The target was a head-tail adaptor protein from Clostridia.

Target sequence: MDISALNSRITIQKSNSVCDEVGNYTLRWEDYFSCYATISNASGGEDEKGDVAENESLSFTVRYCKKAVGVNSTEYRISFNNKTYNIKYVDLMGFKKKSIKFKAELVV

Starting minibinder sequence: SMKKFKKYLNGDKESQKKGIKFLRSLFAKILSKEQKKELDEYIKEGDLINAILFLPQLALDGTPEQQKEADKIFKELNQ

Every structure and binding outcome described here was computed, not measured.

## Candidate 1

The binder received lysine in place of Leu23 in helix 2 and tyrosine in place of Phe54 in helix 4. The starting design had no reliable placement on the target, so the old contacts were unknown. Predicted affinity fell. This candidate could not be placed either, leaving no contacts to explain the result.

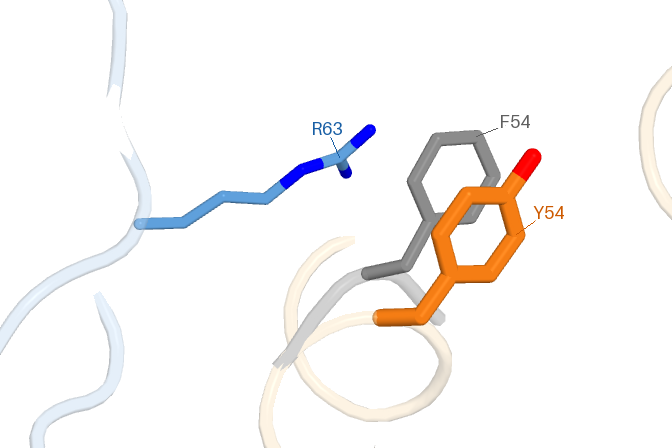
Tyrosine in place of binder Phe54 near target Arg63, with the old side chain gray, the new one orange and the target blue. Dashes in these pictures mark polar contacts in a single prediction; the text follows the consensus of the predictions, so the two can differ.

## Candidate 2

Leucine went in place of Lys6 in binder helix 1, and glutamine in place of Glu38 in helix 3. Removing these charges was computed to be unfavorable. The pose stayed uncertain, as did the reason.

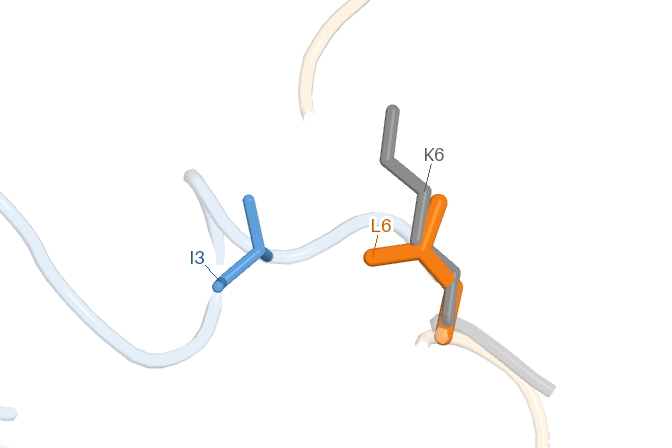
Leucine in place of binder Lys6, with target Ile3.

## Candidate 3

This binder carried tyrosine in place of Lys6 and, in helix 4, methionine in place of Leu53 and phenylalanine in place of Leu60. It ranked worse than the start. The added aromatic rings brought no dependable pose.

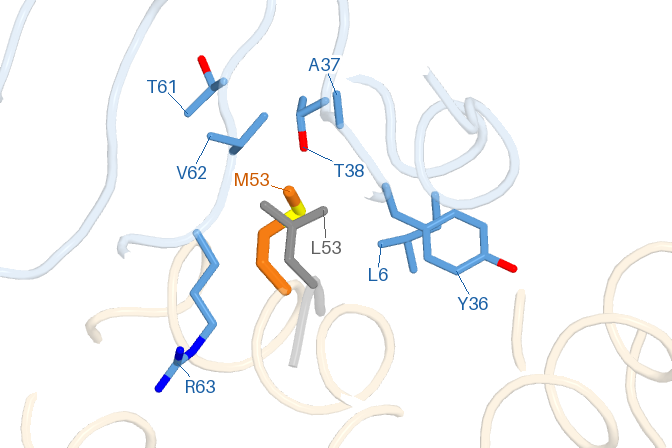
Methionine in place of binder Leu53, with target residues including Thr61, Val62 and Arg63.

## Candidate 4

Binder helix 4 took methionine in place of Ile52 and phenylalanine in place of Pro56, while helix 5 took phenylalanine in place of Asn78. Predicted affinity decreased, again without a trustworthy interface to interpret.

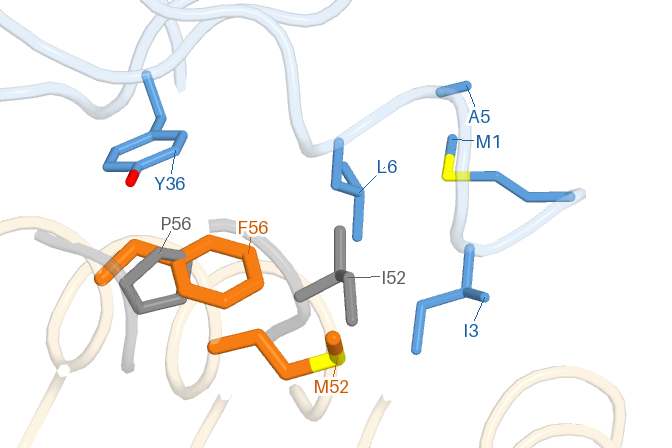
Methionine in place of binder Ile52 and phenylalanine in place of Pro56, with target Met1, Ile3, Ala5, Leu6 and Tyr36.

## Candidate 5

The swaps were methionine in place of Asn10 in binder helix 1 and serine in place of Asn78. Predicted affinity was essentially unchanged and the pose unresolved. The starting design remained the current lead.

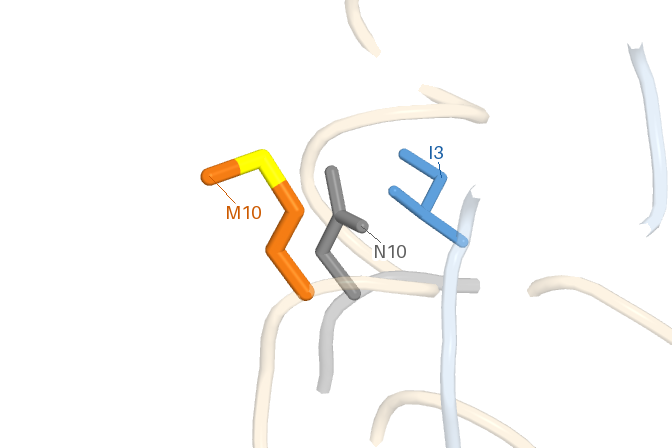
Methionine in place of binder Asn10, with target Ile3.

## Candidate 6

Binder helix 4 received aspartate in place of Asn50, asparagine in place of Pro56 and glutamate in place of Leu60, none of which had known partners. Predicted affinity rose sharply, and this became the current lead.

A credible pose now appeared. Binder Asp50 lay against target Lys98 and hydrogen-bonded to Ser99. Binder Asn56 hydrogen-bonded to the backbone of target Leu6 and touched Asn7 and Tyr36, while binder Glu60 formed a salt bridge with target Arg9 and rested on Tyr36. Polar partners may have helped fix the orientation, and removing proline may have steadied the helix, but no swap could be credited alone.

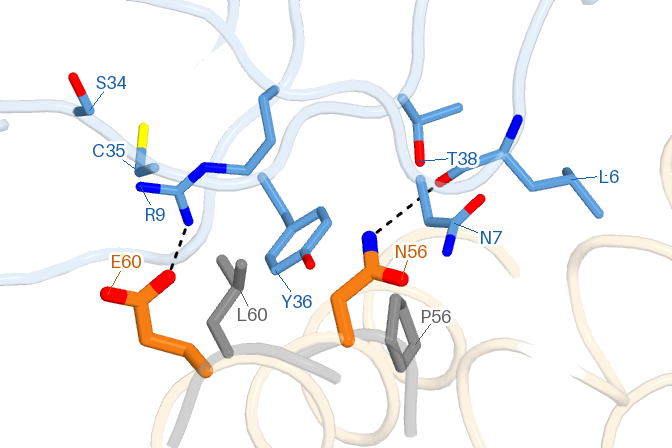
Glutamate in place of binder Leu60 and asparagine in place of Pro56 near target Leu6, Asn7, Arg9 and Tyr36, with the old binder laid onto the new pose.

## Candidate 7

Glutamine went in place of binder Asp50, which contacted target Lys98 and Ser99, and tryptophan in place of Glu60, the partner of target Arg9. The candidate ranked far worse.

Gln50 kept the old contacts, but Trp60 lay against target Ser34, Cys35 and Tyr36 with no salt bridge. The bridge from binder Asp47 to target Lys96 also disappeared. Extra aromatic surface probably could not repay the lost charge pairing.

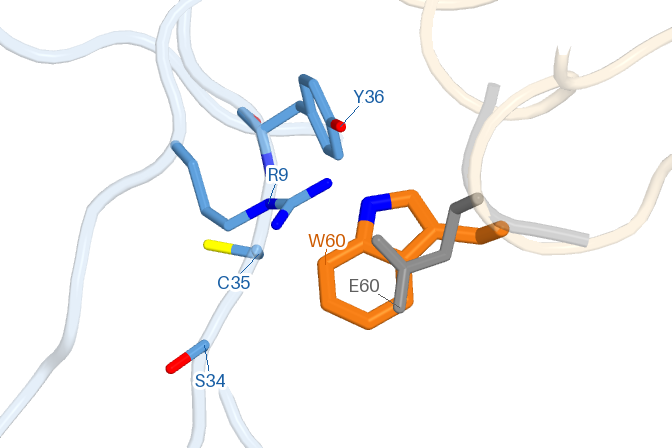
Tryptophan in place of binder Glu60, with target Arg9, Ser34, Cys35 and Tyr36.

## Candidate 8

In binder helix 4, valine went in place of Ile49, which touched target Thr61, and aspartate in place of Phe54, which rested on target Arg63. The pair was computed to be unfavorable.

Val49 still reached Thr61. Asp54 formed a salt bridge with Arg63, but binder Glu38 lost its own bridge to that arginine. The design may simply have exchanged one charge pair for another while surrendering aromatic packing.

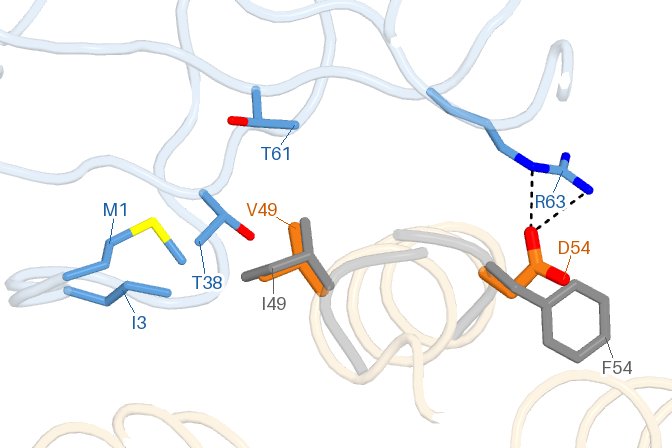
Valine in place of binder Ile49 and aspartate in place of Phe54, with target residues including Thr61 and Arg63.

## Candidate 9

Isoleucine was tried in place of binder Phe54, beside target Arg63, with leucine in place of Phe74, a helix 5 residue covering target Leu6 and Asn7. The result was expected to be a weaker binder.

Ile54 only grazed Arg63, and Leu74 kept Asn7 but lost Leu6. Both replacements were hydrophobic, suggesting that the reach and flat shape of the rings mattered too.

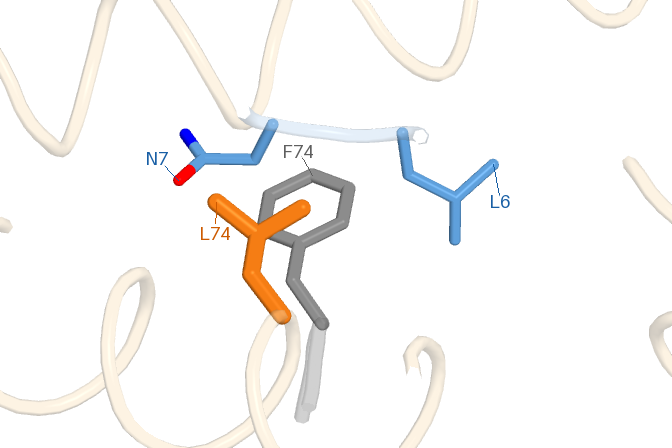
Leucine in place of binder Phe74, with target Leu6 and Asn7.

## Candidate 10

Binder helix 4 took asparagine in place of Ile52, which touched target Leu6, and glutamate in place of Ala59, which touched target Tyr36. Predicted affinity increased greatly, and both swaps were carried into the current lead.

Asn52 still touched Leu6 and added hydrogen bonds to its backbone and to target Thr38. Glu59 likewise kept Tyr36 while hydrogen-bonding to target Asn7. Binder Met2 and Lys6 also gained contact with target Ile3. The likely benefit was adding hydrogen bonds while retaining packing at both positions, although their separate contributions were unknown.

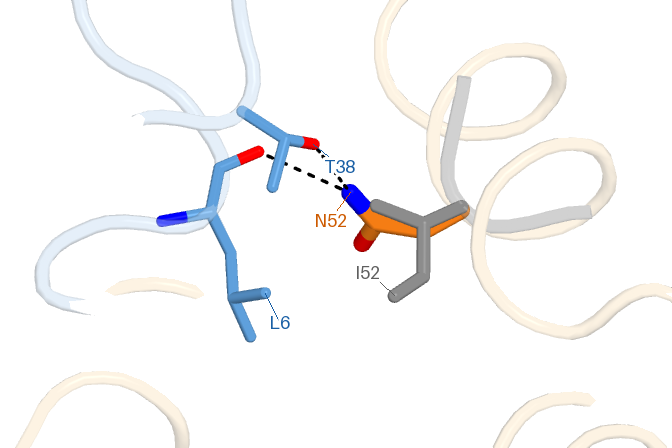
Asparagine in place of binder Ile52, with target Leu6 and Thr38.

## Candidate 11

Valine went in place of Leu9, which met target Ile3 from binder helix 1, and glutamate in place of Lys18, a helix 2 residue without a consistent target partner. Predicted affinity fell steeply.

Val9 touched target Ile3 and Leu6, and Glu18 found no partner. Binder Met2 and Lys6 lost packing against Ile3, and Lys6 lost its salt bridge to target Asp2. Helix 1 may have shifted, though the contacts did not reveal which swap was responsible.

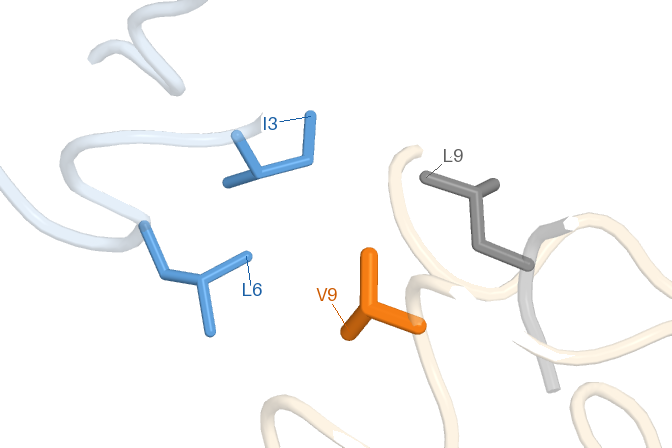
Valine in place of binder Leu9, with target Ile3 and Leu6.

## Candidate 12

This binder had arginine in place of Lys6, which engaged target Asp2 and Ile3, and isoleucine in place of Asn78, which hydrogen-bonded to target Asn7 and the Leu6 backbone. It ranked far below the current lead.

Arg6 merely rested on Ile3, and Ile78 on target Ser4. Losing polar contacts at both sites probably hurt: isoleucine's side chain cannot hydrogen-bond, and arginine carries lysine's charge in a different geometry.

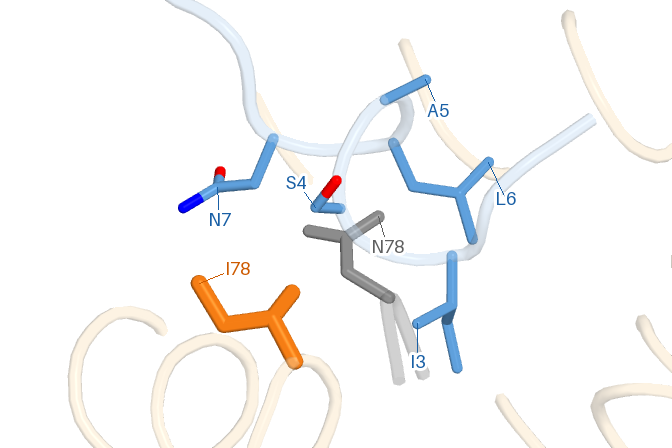
Isoleucine in place of binder Asn78, with target Ile3 through Asn7.

## Candidate 13

Methionine went in place of binder Leu53, seated against target Thr61, Val62 and Arg63, and valine in place of Phe74, over target Leu6 and Asn7. The combination was computed to be strongly unfavorable.

The binder could no longer be placed reliably. Flexible methionine and small valine may have weakened separate hydrophobic supports at once, but there were no contacts to confirm this.

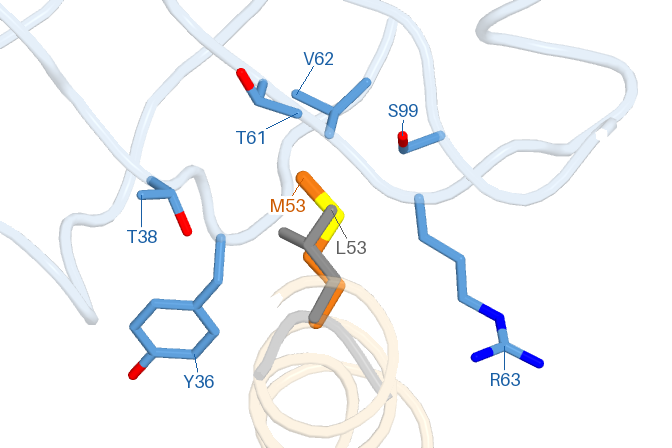
Methionine in place of binder Leu53, with target residues including Thr61, Val62 and Arg63.

## Candidate 14

The binder received tyrosine in place of Glu59, which contacted target Asn7 and Tyr36, and glutamine in place of Phe74, beside target Leu6 and Asn7. It was expected to be a much weaker binder.

Tyr59 preserved glutamate's contacts, including the hydrogen bond. Gln74 touched only Asn7, and binder Asn52 also stopped packing against Leu6. Poorer coverage of that leucine seemed the likeliest cost.

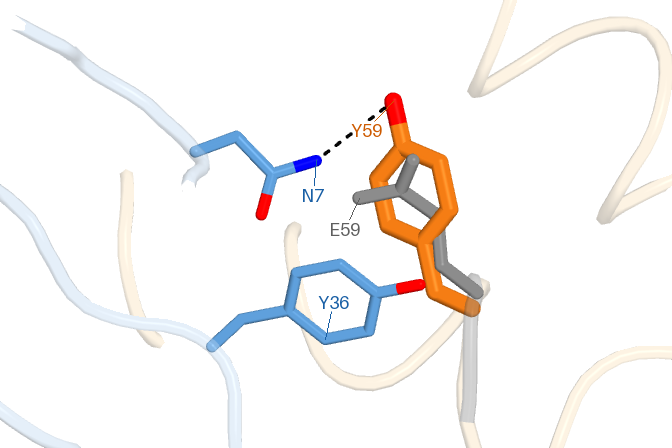
Tyrosine in place of binder Glu59, with target Asn7 and Tyr36.

## Candidate 15

The binder swaps were glutamate in place of Asn10, which grazed target Met1; aspartate in place of Glu60, paired with target Arg9; and methionine in place of Phe74, over target Leu6 and Asn7. Predicted affinity decreased.

Glu10 had no lasting contact, and Asp60 kept the salt bridge. Met74 missed Leu6, while binder Asn52 lost its Leu6 packing and its hydrogen bond to target Thr38. Preserving the charge pair apparently did not make up for these losses.

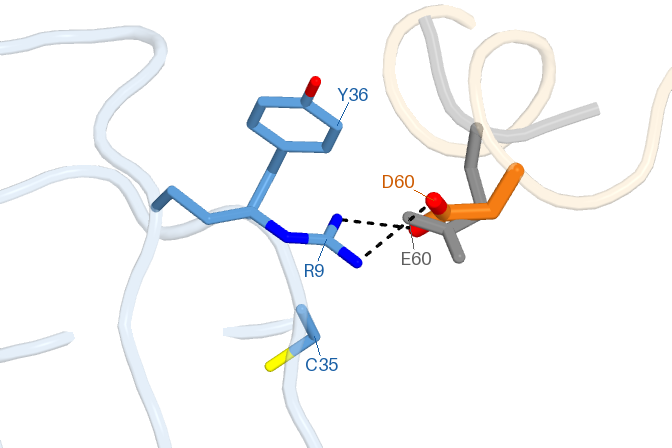
Aspartate in place of binder Glu60, with target Arg9, Cys35 and Tyr36.

## Candidate 16

Arginine in place of binder Lys6, the partner of target Asp2 and Ile3, was combined with leucine in place of Glu60, the partner of target Arg9. Predicted affinity fell a long way.

Arg6 held the hydrogen bond to the Ile3 backbone, and Leu60 touched target Arg9, Cys35 and Tyr36. Neither formed a salt bridge, which plausibly explained much of the decline.

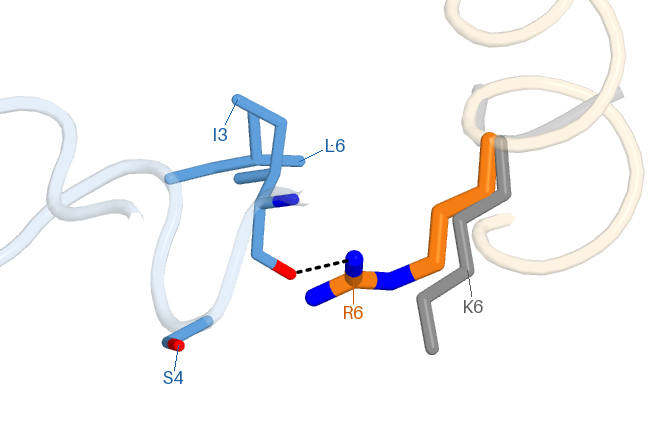
Arginine in place of binder Lys6 near target Ile3, Ser4 and Leu6, with the old binder laid onto the new pose.

## Candidate 17

Valine went in place of binder Leu9, beside target Ile3, and lysine in place of Glu41, a helix 3 residue with no regular target contact. This candidate ranked better and became the current lead.

Val9 retained Ile3, and Lys41 had no steady partner. Binder Phe5 gained contact with Ile3, while binder Asn10 and Ile49 settled against target Met1, suggesting a closer fit around the target's N-terminus. Candidate 11 had put the same valine into the same design with the opposite outcome, so the accompanying charge swaps probably mattered, by a route the contacts did not show.

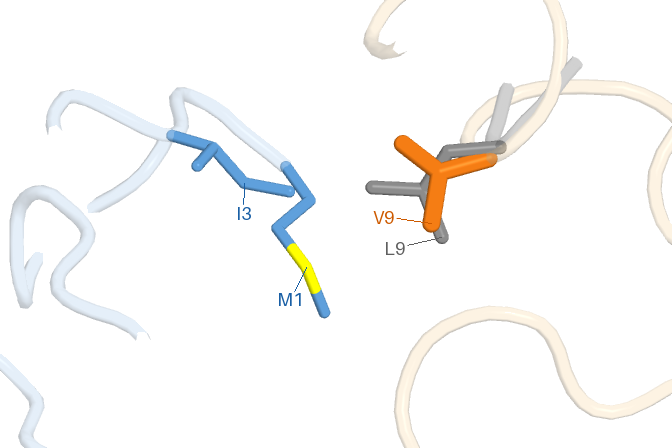
Valine in place of binder Leu9, with target Met1 and Ile3.

## Candidate 18

This binder carried alanine in place of Glu59, aspartate in place of Glu60 and glycine in place of Phe74. Between them, the old residues contacted target Leu6, Asn7, Arg9 and Tyr36. The swaps were computed to be highly unfavorable.

Asp60 retained the Arg9 bridge, but Ala59 touched only Tyr36, and Gly74 scarcely reached Asn7. Binder Met2 also lost its packing on target Ile3, Ala5 and Leu6. The smaller side chains probably left that loop poorly held, and glycine may have loosened helix 5.

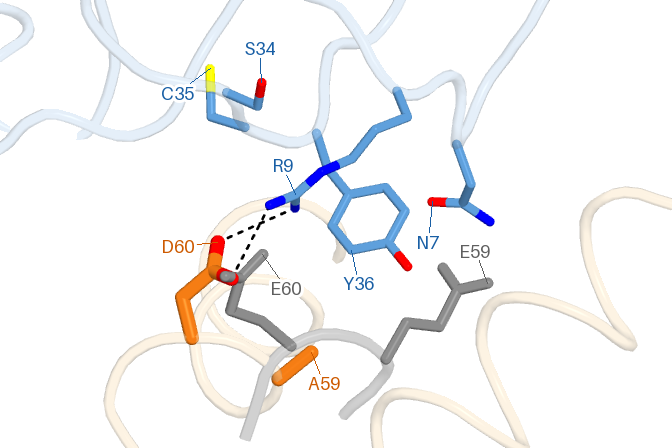
Aspartate in place of binder Glu60 and alanine in place of Glu59, with target residues including Asn7, Arg9 and Tyr36.

## Candidate 19

Aspartate went in place of Glu45, which brushed target Lys98 from binder helix 3, and arginine in place of Glu59, which engaged target Asn7 and Tyr36. Predicted affinity decreased sharply.

Asp45 gained a salt bridge with Lys98, but Arg59 kept only Tyr36, and binder Met2 and Phe5 lost target Ile3. Those losses, perhaps with repulsion between Arg59 and target Arg9, appeared to outweigh the new bridge.

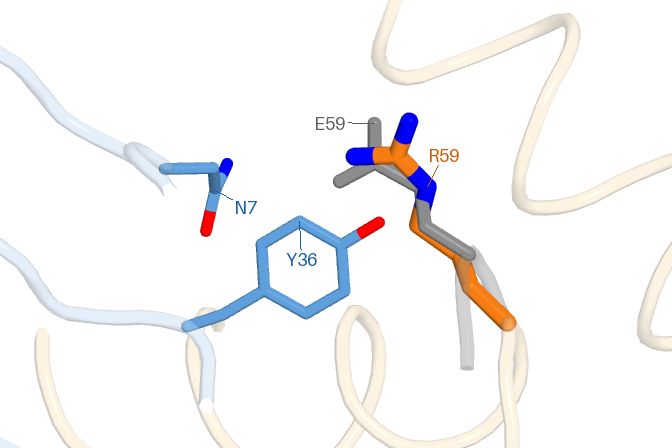
Arginine in place of binder Glu59, with target Asn7 and Tyr36.

## What the predictions favored

Candidate 17 was the best design overall, with far higher predicted affinity than the start. It combined the swaps from candidates 6, 10 and 17.

Final sequence: SMKKFKKYVNGDKESQKKGIKFLRSLFAKILSKEQKKELDKYIKEGDLIDANLFLNQLEEDGTPEQQKEADKIFKELNQ

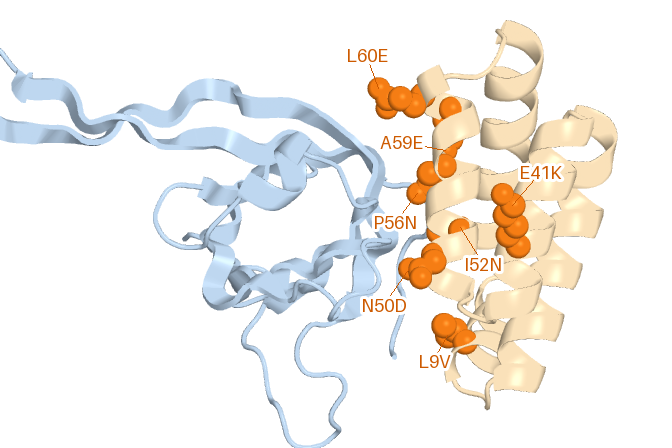
The final complex, with the target pale blue, the binder pale orange and side chains that differ from the start as orange spheres.

The predictions favored holding the target's N-terminal loop with both packing and hydrogen bonds. Hydrophobic binder residues Met2, Phe5, Val9, Phe74 and Leu77 together covered target Ile3 and Leu6. Binder Asn52, Asn56 and Asn78 offered amides to the Leu6 backbone, and binder Glu59 hydrogen-bonded to target Asn7 while resting on Tyr36.

On the target's strands, the favored design set hydrophobic Ile49 and Leu53 and aromatic Phe54 against the stretch from target Thr61 to Arg63. Complementary charges completed the interface: binder Glu60 with target Arg9, binder Asp47 and Asp50 with target Lys96, and binder Lys6 with target Asp2.

The predictions disfavored candidates that removed the binder's ring at position 54 or 74, put a hydrophobic residue at 60 or 78, or replaced Lys6, Leu53 or Glu59. Because swaps always came in groups, these preferences remained inferences. They pointed toward adding polar contacts where packing could be kept, since a new salt bridge did not ensure higher predicted affinity.